Scientist: How does a small helical binder grip a surface where greasy aromatic rings lie beside charged groups that need polar partners? That is the problem at this site on a HAMP domain-containing protein from Simiduia.

The target sequence is: MTHICISDAIEILEELVACLDDAYWEAGTIEDKDRFYNLIYAINRELSELSKLSVQDHNLAYERISLEFTQAKDRLNALKNSVDTQVLRSRTAQHLADCLVSMQQMLG

The starting minibinder is: SRRLARQVEEAIAQYKDVRAALGLEDSPSAQYGIDRGRGRVRDGDPAEALRKVRDTLRTYTARLEAQQ

This is the structural model for those sequences.
Amino acid sequence: MTHICISDAIEILEELVACLDDAYWEAGTIEDKDRFYNLIYAINRELSELSKLSVQDHNLAYERISLEFTQAKDRLNALKNSVDTQVLRSRTAQHLADCLVSMQQMLG
Amino acid sequence: SRRLARQVEEAIAQYKDVRAALGLEDSPSAQYGIDRGRGRVRDGDPAEALRKVRDTLRTYTARLEAQQ
């Protein structure tokens, strides 16, 4: 059962971007860098839409806004299931896994 | 330092040349790496920026060499 307000979603998504940025740098192939970049882009589109809302609305229940993030949800869930197969530093892999769990719980 | 920031820009210039040779001059992912590298210099960590840009340059250079 999700209790996530908009301010909580912003925090979760910002931390997820930070984890994906670390993964982008650590990726050993252009293809993996592209995959991480495309996820970062989709999340930043959602953050951009949330930034348009009044601060007074940040206590309202979060619901996804952007098409890009909606389309990225399945790719983010697939990444959650395959983090162990990414060639990442242990700390990066753990942070990314934790952020992906938080995002999955947020999205219900 | 100013010297490290200059080295970051020199590494970015080499990276742009390799990117163009690969036909990736329009790649948003490649541009993201440049933008983030420059941002890290502005945030006061040019040594880390240089390391990351050079690592990325090595990744792209390896791809170009494999095509030859």
């Amino acid at each position: 059962m999700t209790h996530i307000c908009i301010s909580d979603a912003i925090e979760i998504l910002e931390e997820l971007v930070a984890c994906l940025d670390d993964a982008y740098w650590e990726a050993g192939t252009i293809e993996d860098k592209d995959r991480f970049y495309n996820l970062i882009y989709a999340i930043n589109r959602e953050l951009s839409e949330l930034s348009k809302l009044s601060v007074q609305d940040h206590n309202l229940a979060y619901e996804r806004i952007s098409l890009e993030f909606t389309q990225a949800k399945d790719r983010l869930n697939a990444l959650k299931n395959s983090v162990d197969t990414q060639v990442l530093r242990s700390r990066t892999a753990q942070h990314l896994a934790d952020c992906l769990v938080s995002m999955q719980q947020m999205l219900g | 330092s100013r010297r490290l920031a200059r080295q970051v820009e020199e590494a970015i210039a080499q990276y742009k040349d390799v990117r163009a040779a690969l036909g990736l001059e329009d790649s948003p992912s490649a541009q993201y790496g440049i933008d983030r590298g420059r941002g890290r210099v502005r945030d006061g960590d040019p040594a880390e920026a240089l390391r990351k840009v050079r690592d990325t340059l090595r990744t792209y250079t390896a791809r170009l060499e494999a095509q030859q």

Colleague: All structures and mutation effects here are computed predictions, not measurements. The binder's second helix faces target Asp21, Tyr24, Trp25, Asp34, Tyr37 and Ile40. Its third helix meets target Trp25, Thr29, Ile30, Glu31 and Lys33.

Scientist: What does S29Q+R36K do?

Colleague: Binder Ser29 hydrogen-bonds to target Tyr24 and Asp34, while binder Arg36 forms a salt bridge with target Asp21. The design ranks lower. Gln29 loses the bond to Asp34 and Lys36 loses the salt bridge, so either loss could be responsible.

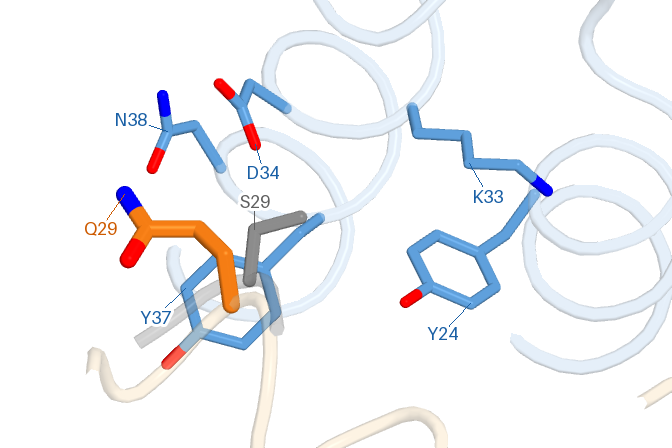
S29Q beside target Tyr24, Asp34 and Tyr37, with the old side chain gray, the new one orange and target residues blue. Dashes in these pictures mark polar contacts in a single prediction; the text counts only contacts that most of the models share.

Scientist: And Y32W+Y60W?

Colleague: Binder Tyr32 hydrogen-bonds to target Asp21 and lies against Tyr24, Tyr37 and Ile40; binder Tyr60 rests on target Ile30. Predicted binding is greatly reduced. No reliable bound arrangement emerges, so crowding by the larger rings is only a guess.

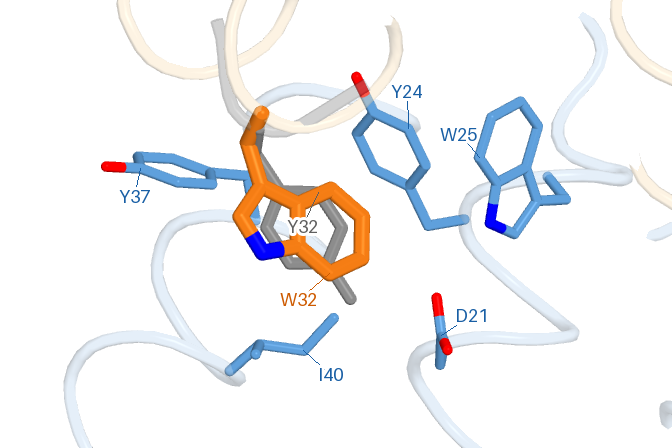
Y32W among target Asp21, Tyr24, Trp25, Tyr37 and Ile40.

Scientist: What about Y32I+G33E?

Colleague: This replaces the same Tyr32 and its neighbour Gly33, which grazes target Tyr24 and Trp25. It ranks far lower, and the binder's placement is uncertain. Losing the ring or pushing a charge against the target's aromatics might each hurt.

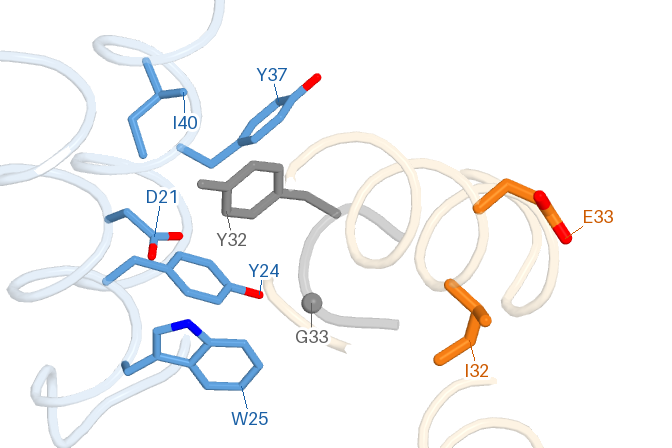
Y32I+G33E overlaid on the earlier pose, near target Asp21, Tyr24 and Trp25.

Scientist: How does K52I+Y60Q fare?

Colleague: In the third helix, Lys52 leans on target Trp25 and Tyr60 on target Ile30. Predicted binding is sharply reduced. Both replacements keep those partners, but binder Thr59 and Arg63 lose their packing while binder Arg19 reaches target Ile30 and Asp34, suggesting that the binder shifts.

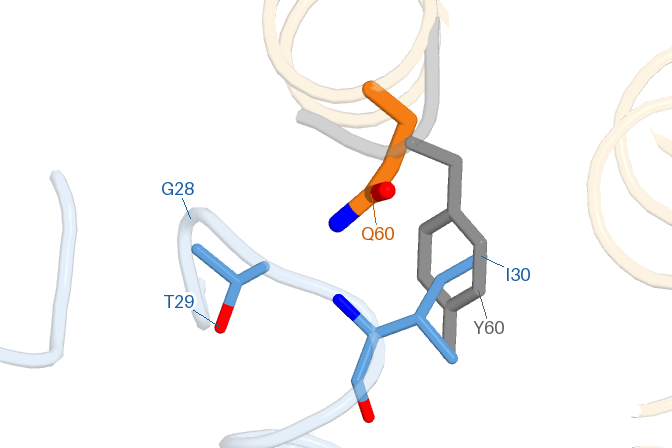
Y60Q near target Gly28, Thr29 and Ile30, with the old binder overlaid on the new pose.

Scientist: What happens with S29Y+K52V?

Colleague: Ser29 sits against target Asp34 and Tyr37, and Lys52 against target Trp25. The design ranks far lower, with no dependable pose. Tyrosine may be too large for the serine's place, though the mutations aren't separated.

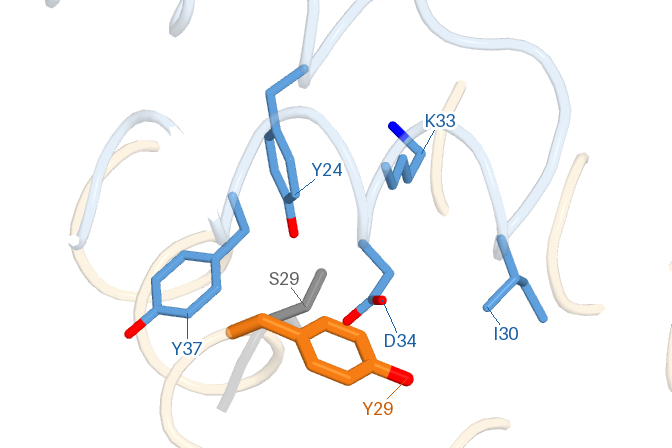
S29Y near target Tyr24, Lys33, Asp34 and Tyr37.

Scientist: And P28F+A30V?

Colleague: Early in the second helix, Pro28 touches target Tyr37 and Ala30 just brushes target Tyr24. Predicted binding is greatly reduced. The contacts stay the same and don't explain it.

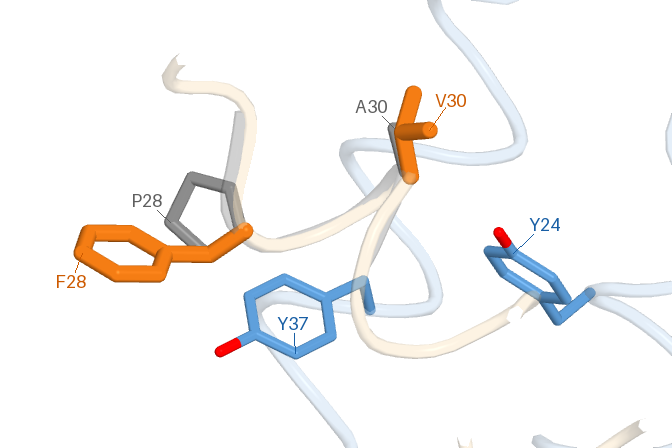
P28F+A30V beside target Tyr24 and Tyr37.

Scientist: What about R40M+D45K?

Colleague: Arg40, in the second helix, hardly reaches target Asp21, and the binder's loop residue Asp45 has no lasting partner on the target. Predicted binding is improved, and this becomes the working design. Met40 settles on target Trp25, while Lys45 makes no steady contact. Binder Gly33 gains a backbone hydrogen bond to target Tyr24, and binder Thr56 and Tyr60 gain packing against target Tyr24 and Lys33, respectively. Flexible, nonpolar methionine plausibly suits the tryptophan ring, but neither mutation is tested alone.

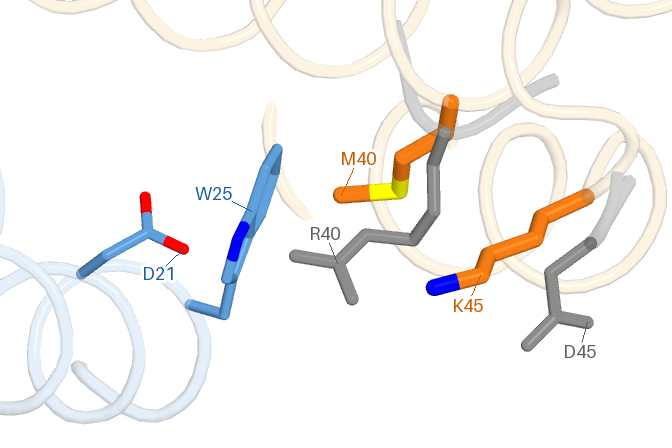
R40M+D45K with target Asp21 and Trp25.

Scientist: From there, what does Y60G do?

Colleague: Tyr60 now lies against target Ile30 and Lys33 and hydrogen-bonds to Asp34. The design ranks lower. Glycine only skims Ile30, so the loss probably reflects the missing ring and hydroxyl.

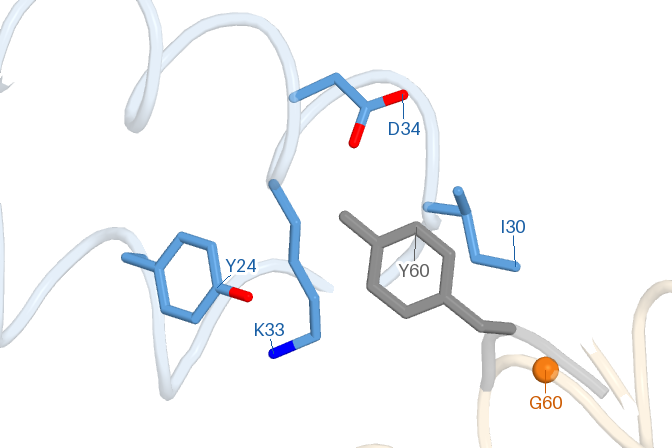
Y60G near target Ile30, Lys33 and Asp34.

Scientist: And G37V+V53F?

Colleague: Binder Gly37 and Val53 both sit at the fringe of target Trp25. Predicted binding is greatly reduced. Both larger residues reach that ring, but binder Arg36 comes off it and Gly33 loses its hydrogen bond. The added bulk may displace useful contacts.

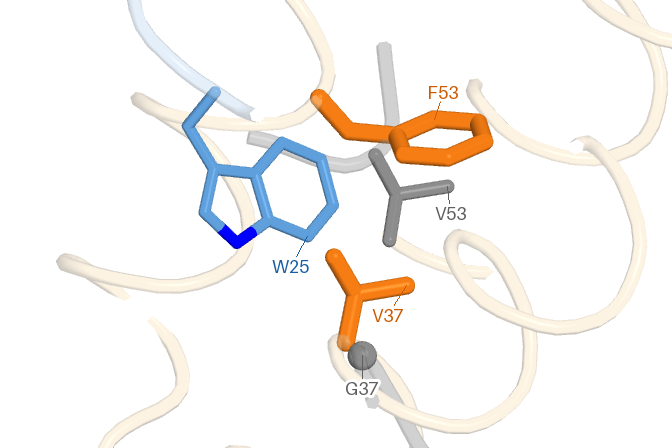
G37V+V53F around target Trp25.

Scientist: How about P28I+Y60V?

Colleague: Pro28 meets target Tyr37, and Tyr60 spans target Ile30, Lys33 and Asp34. This one ranks far lower. Ile28 still meets Tyr37, but Val60 keeps only Ile30. Shorter reach may matter, as may losing proline's backbone rigidity.

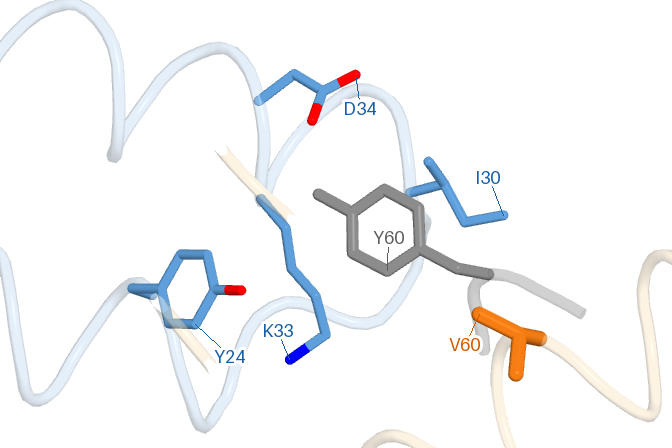
Y60V near target Ile30, Lys33 and Asp34.

Scientist: What comes of S29A+Y32E?

Colleague: The old hydroxyls hydrogen-bond to target Asp34 and Asp21, respectively. Predicted binding is sharply reduced, and the binder has no trustworthy placement. Neither new side chain can donate those bonds, and glutamate may also repel Asp21.

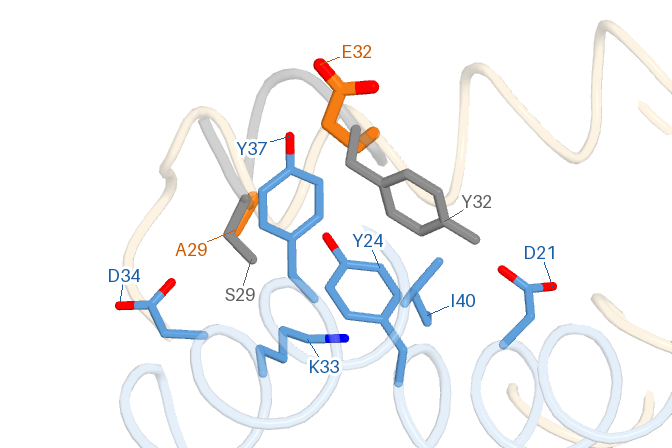
S29A+Y32E among target Asp21, Tyr24, Asp34 and Tyr37.

Scientist: And Y32L alone?

Colleague: Tyr32 links target Asp21 with the patch of Tyr24, Tyr37 and Ile40. The design ranks far lower. Leucine touches both target tyrosines but loses Asp21 and Ile40, suggesting that this position needs tyrosine's reach and polar tip as well as greasiness.

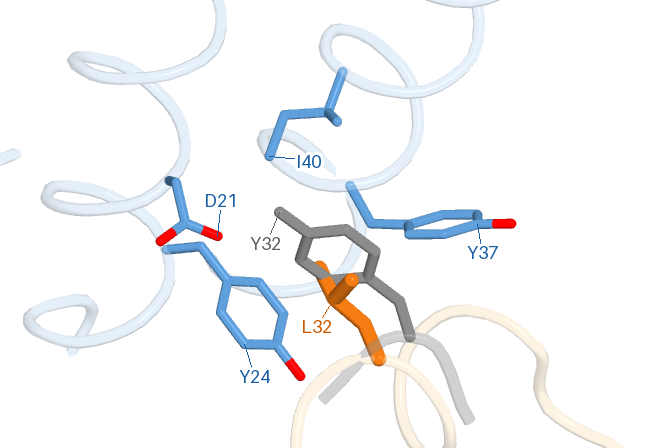
Y32L among target Asp21, Tyr24, Tyr37 and Ile40.

Scientist: What does G33S do?

Colleague: Gly33 has its backbone hydrogen bond to target Tyr24. Predicted binding is essentially unchanged, so the working design keeps glycine. Serine hydrogen-bonds to Tyr24 and touches target Trp25, but binder Thr56 and Tyr60 lose some packing, perhaps cancelling the gain.

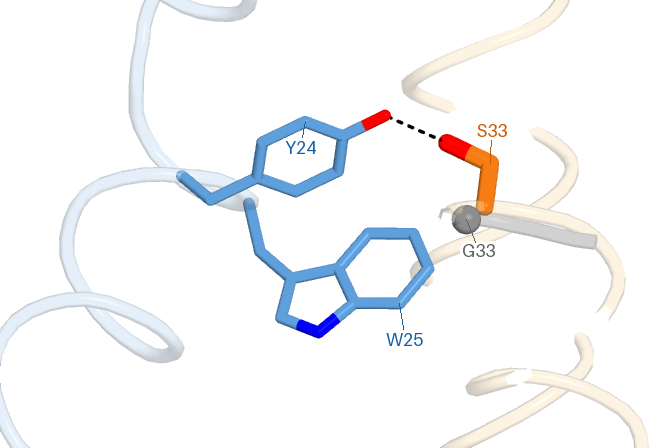
G33S beside target Tyr24 and Trp25.

Scientist: And D55E+Y60L?

Colleague: Binder Asp55 grazes target Trp25, while Tyr60 contacts target Ile30, Lys33 and Asp34. Predicted binding is reduced. Glu55 only brushes target Trp25 and Arg89, and Leu60 retains just Ile30. The lost tyrosine contacts are a plausible cause, though not isolated here.

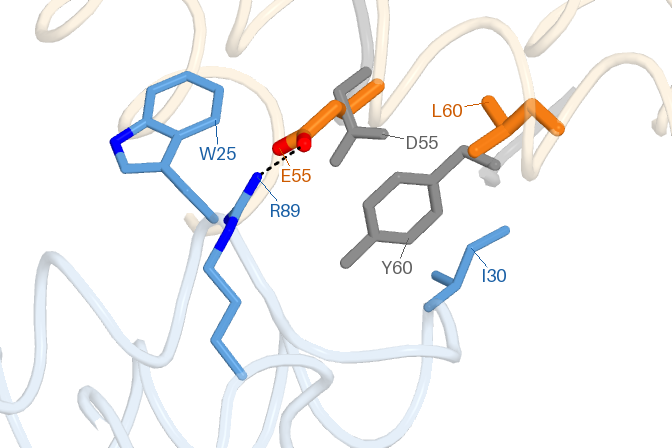
D55E+Y60L with target Trp25, Ile30 and Arg89, the old binder overlaid on the new pose.

Scientist: What about G33A?

Colleague: Again the starting point is glycine, bonded through its backbone to target Tyr24. This ranks higher and becomes the working design. Alanine nestles against target Tyr24 and Trp25, although binder Thr56 and Tyr60 lose the same packing as with serine. Its methyl probably fills a small gap without the cost of burying a hydroxyl.

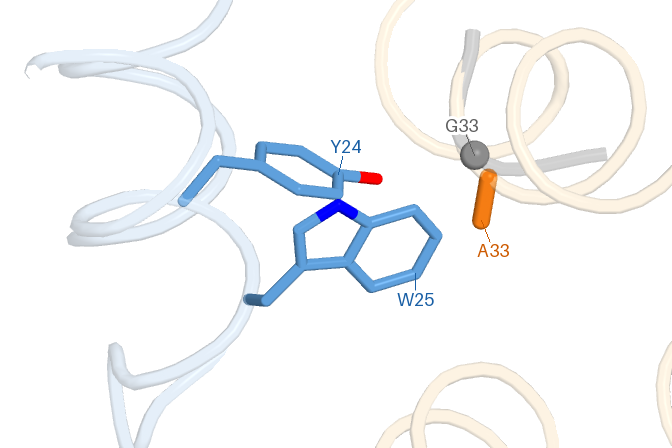
G33A beside target Tyr24 and Trp25.

Scientist: How does S29F fare on that background?

Colleague: Ser29 still hydrogen-bonds to target Tyr24 and Asp34. Predicted binding is greatly reduced. Phenylalanine touches target Asp34 and Tyr37 but makes neither bond, and binder Thr59 loses its packing. A small polar residue seems to fit best beside that carboxylate.

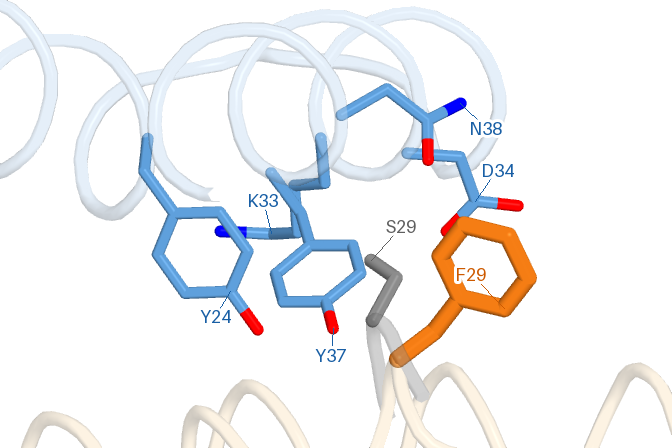
S29F near target Tyr24, Asp34 and Tyr37.

Scientist: And Y15F+M40I?

Colleague: Tyr15, in the binder's first helix, has no consistent target contact, and Met40 rests on target Trp25. The design ranks far lower. Neither replacement holds a target contact, and binder Tyr32 and Ala33 lose target Ile40 and Tyr24, respectively. Branched isoleucine may lack methionine's reach, but Y15F could also disturb the binder's fold.

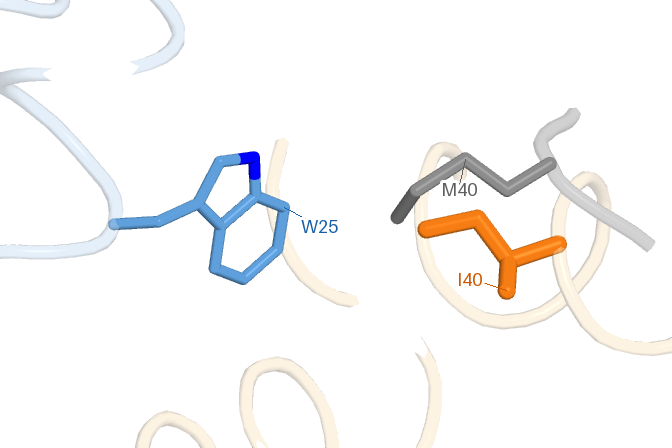
M40I with target Trp25.

Scientist: Which design is best overall?

Colleague: The one carrying G33A+R40M+D45K. It ranks far higher than the start, and its interface is predicted with confidence.

Its sequence is: SRRLARQVEEAIAQYKDVRAALGLEDSPSAQYAIDRGRGMVRDGKPAEALRKVRDTLRTYTARLEAQQ

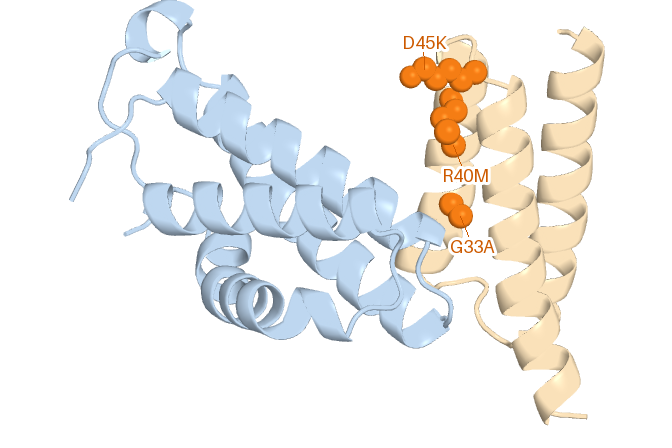
The whole final complex, with the target pale blue, the binder pale orange and the side chains of G33A+R40M+D45K as orange spheres.

Scientist: So what does this target want from a binder?

Colleague: The predictions favor a second helix that answers the target's acids while covering its aromatic rings. Binder Ser29 offers a small hydroxyl to target Asp34. Binder Tyr32 lays its ring against target Tyr24, Tyr37 and Ile40 and bonds to Asp21, which also pairs with binder Arg36. Around target Trp25, they favor a methyl at binder position 33 and, with less direct evidence, a flexible nonpolar chain at 40. Binder Pro28, Lys52, Thr59 and Arg63 add surrounding contacts, and tyrosine remains the preferred residue at 60, against target Ile30.

They disfavor bulk at binder position 29, replacing Tyr32 and stripping the side chain from 60. Paired mutations also caution against replacing Pro28, putting a charge at 33, or enlarging 37 and 53 together. Extra packing seems to help only when the polar contacts of Ser29, Tyr32 and Arg36 survive and their neighbours have room.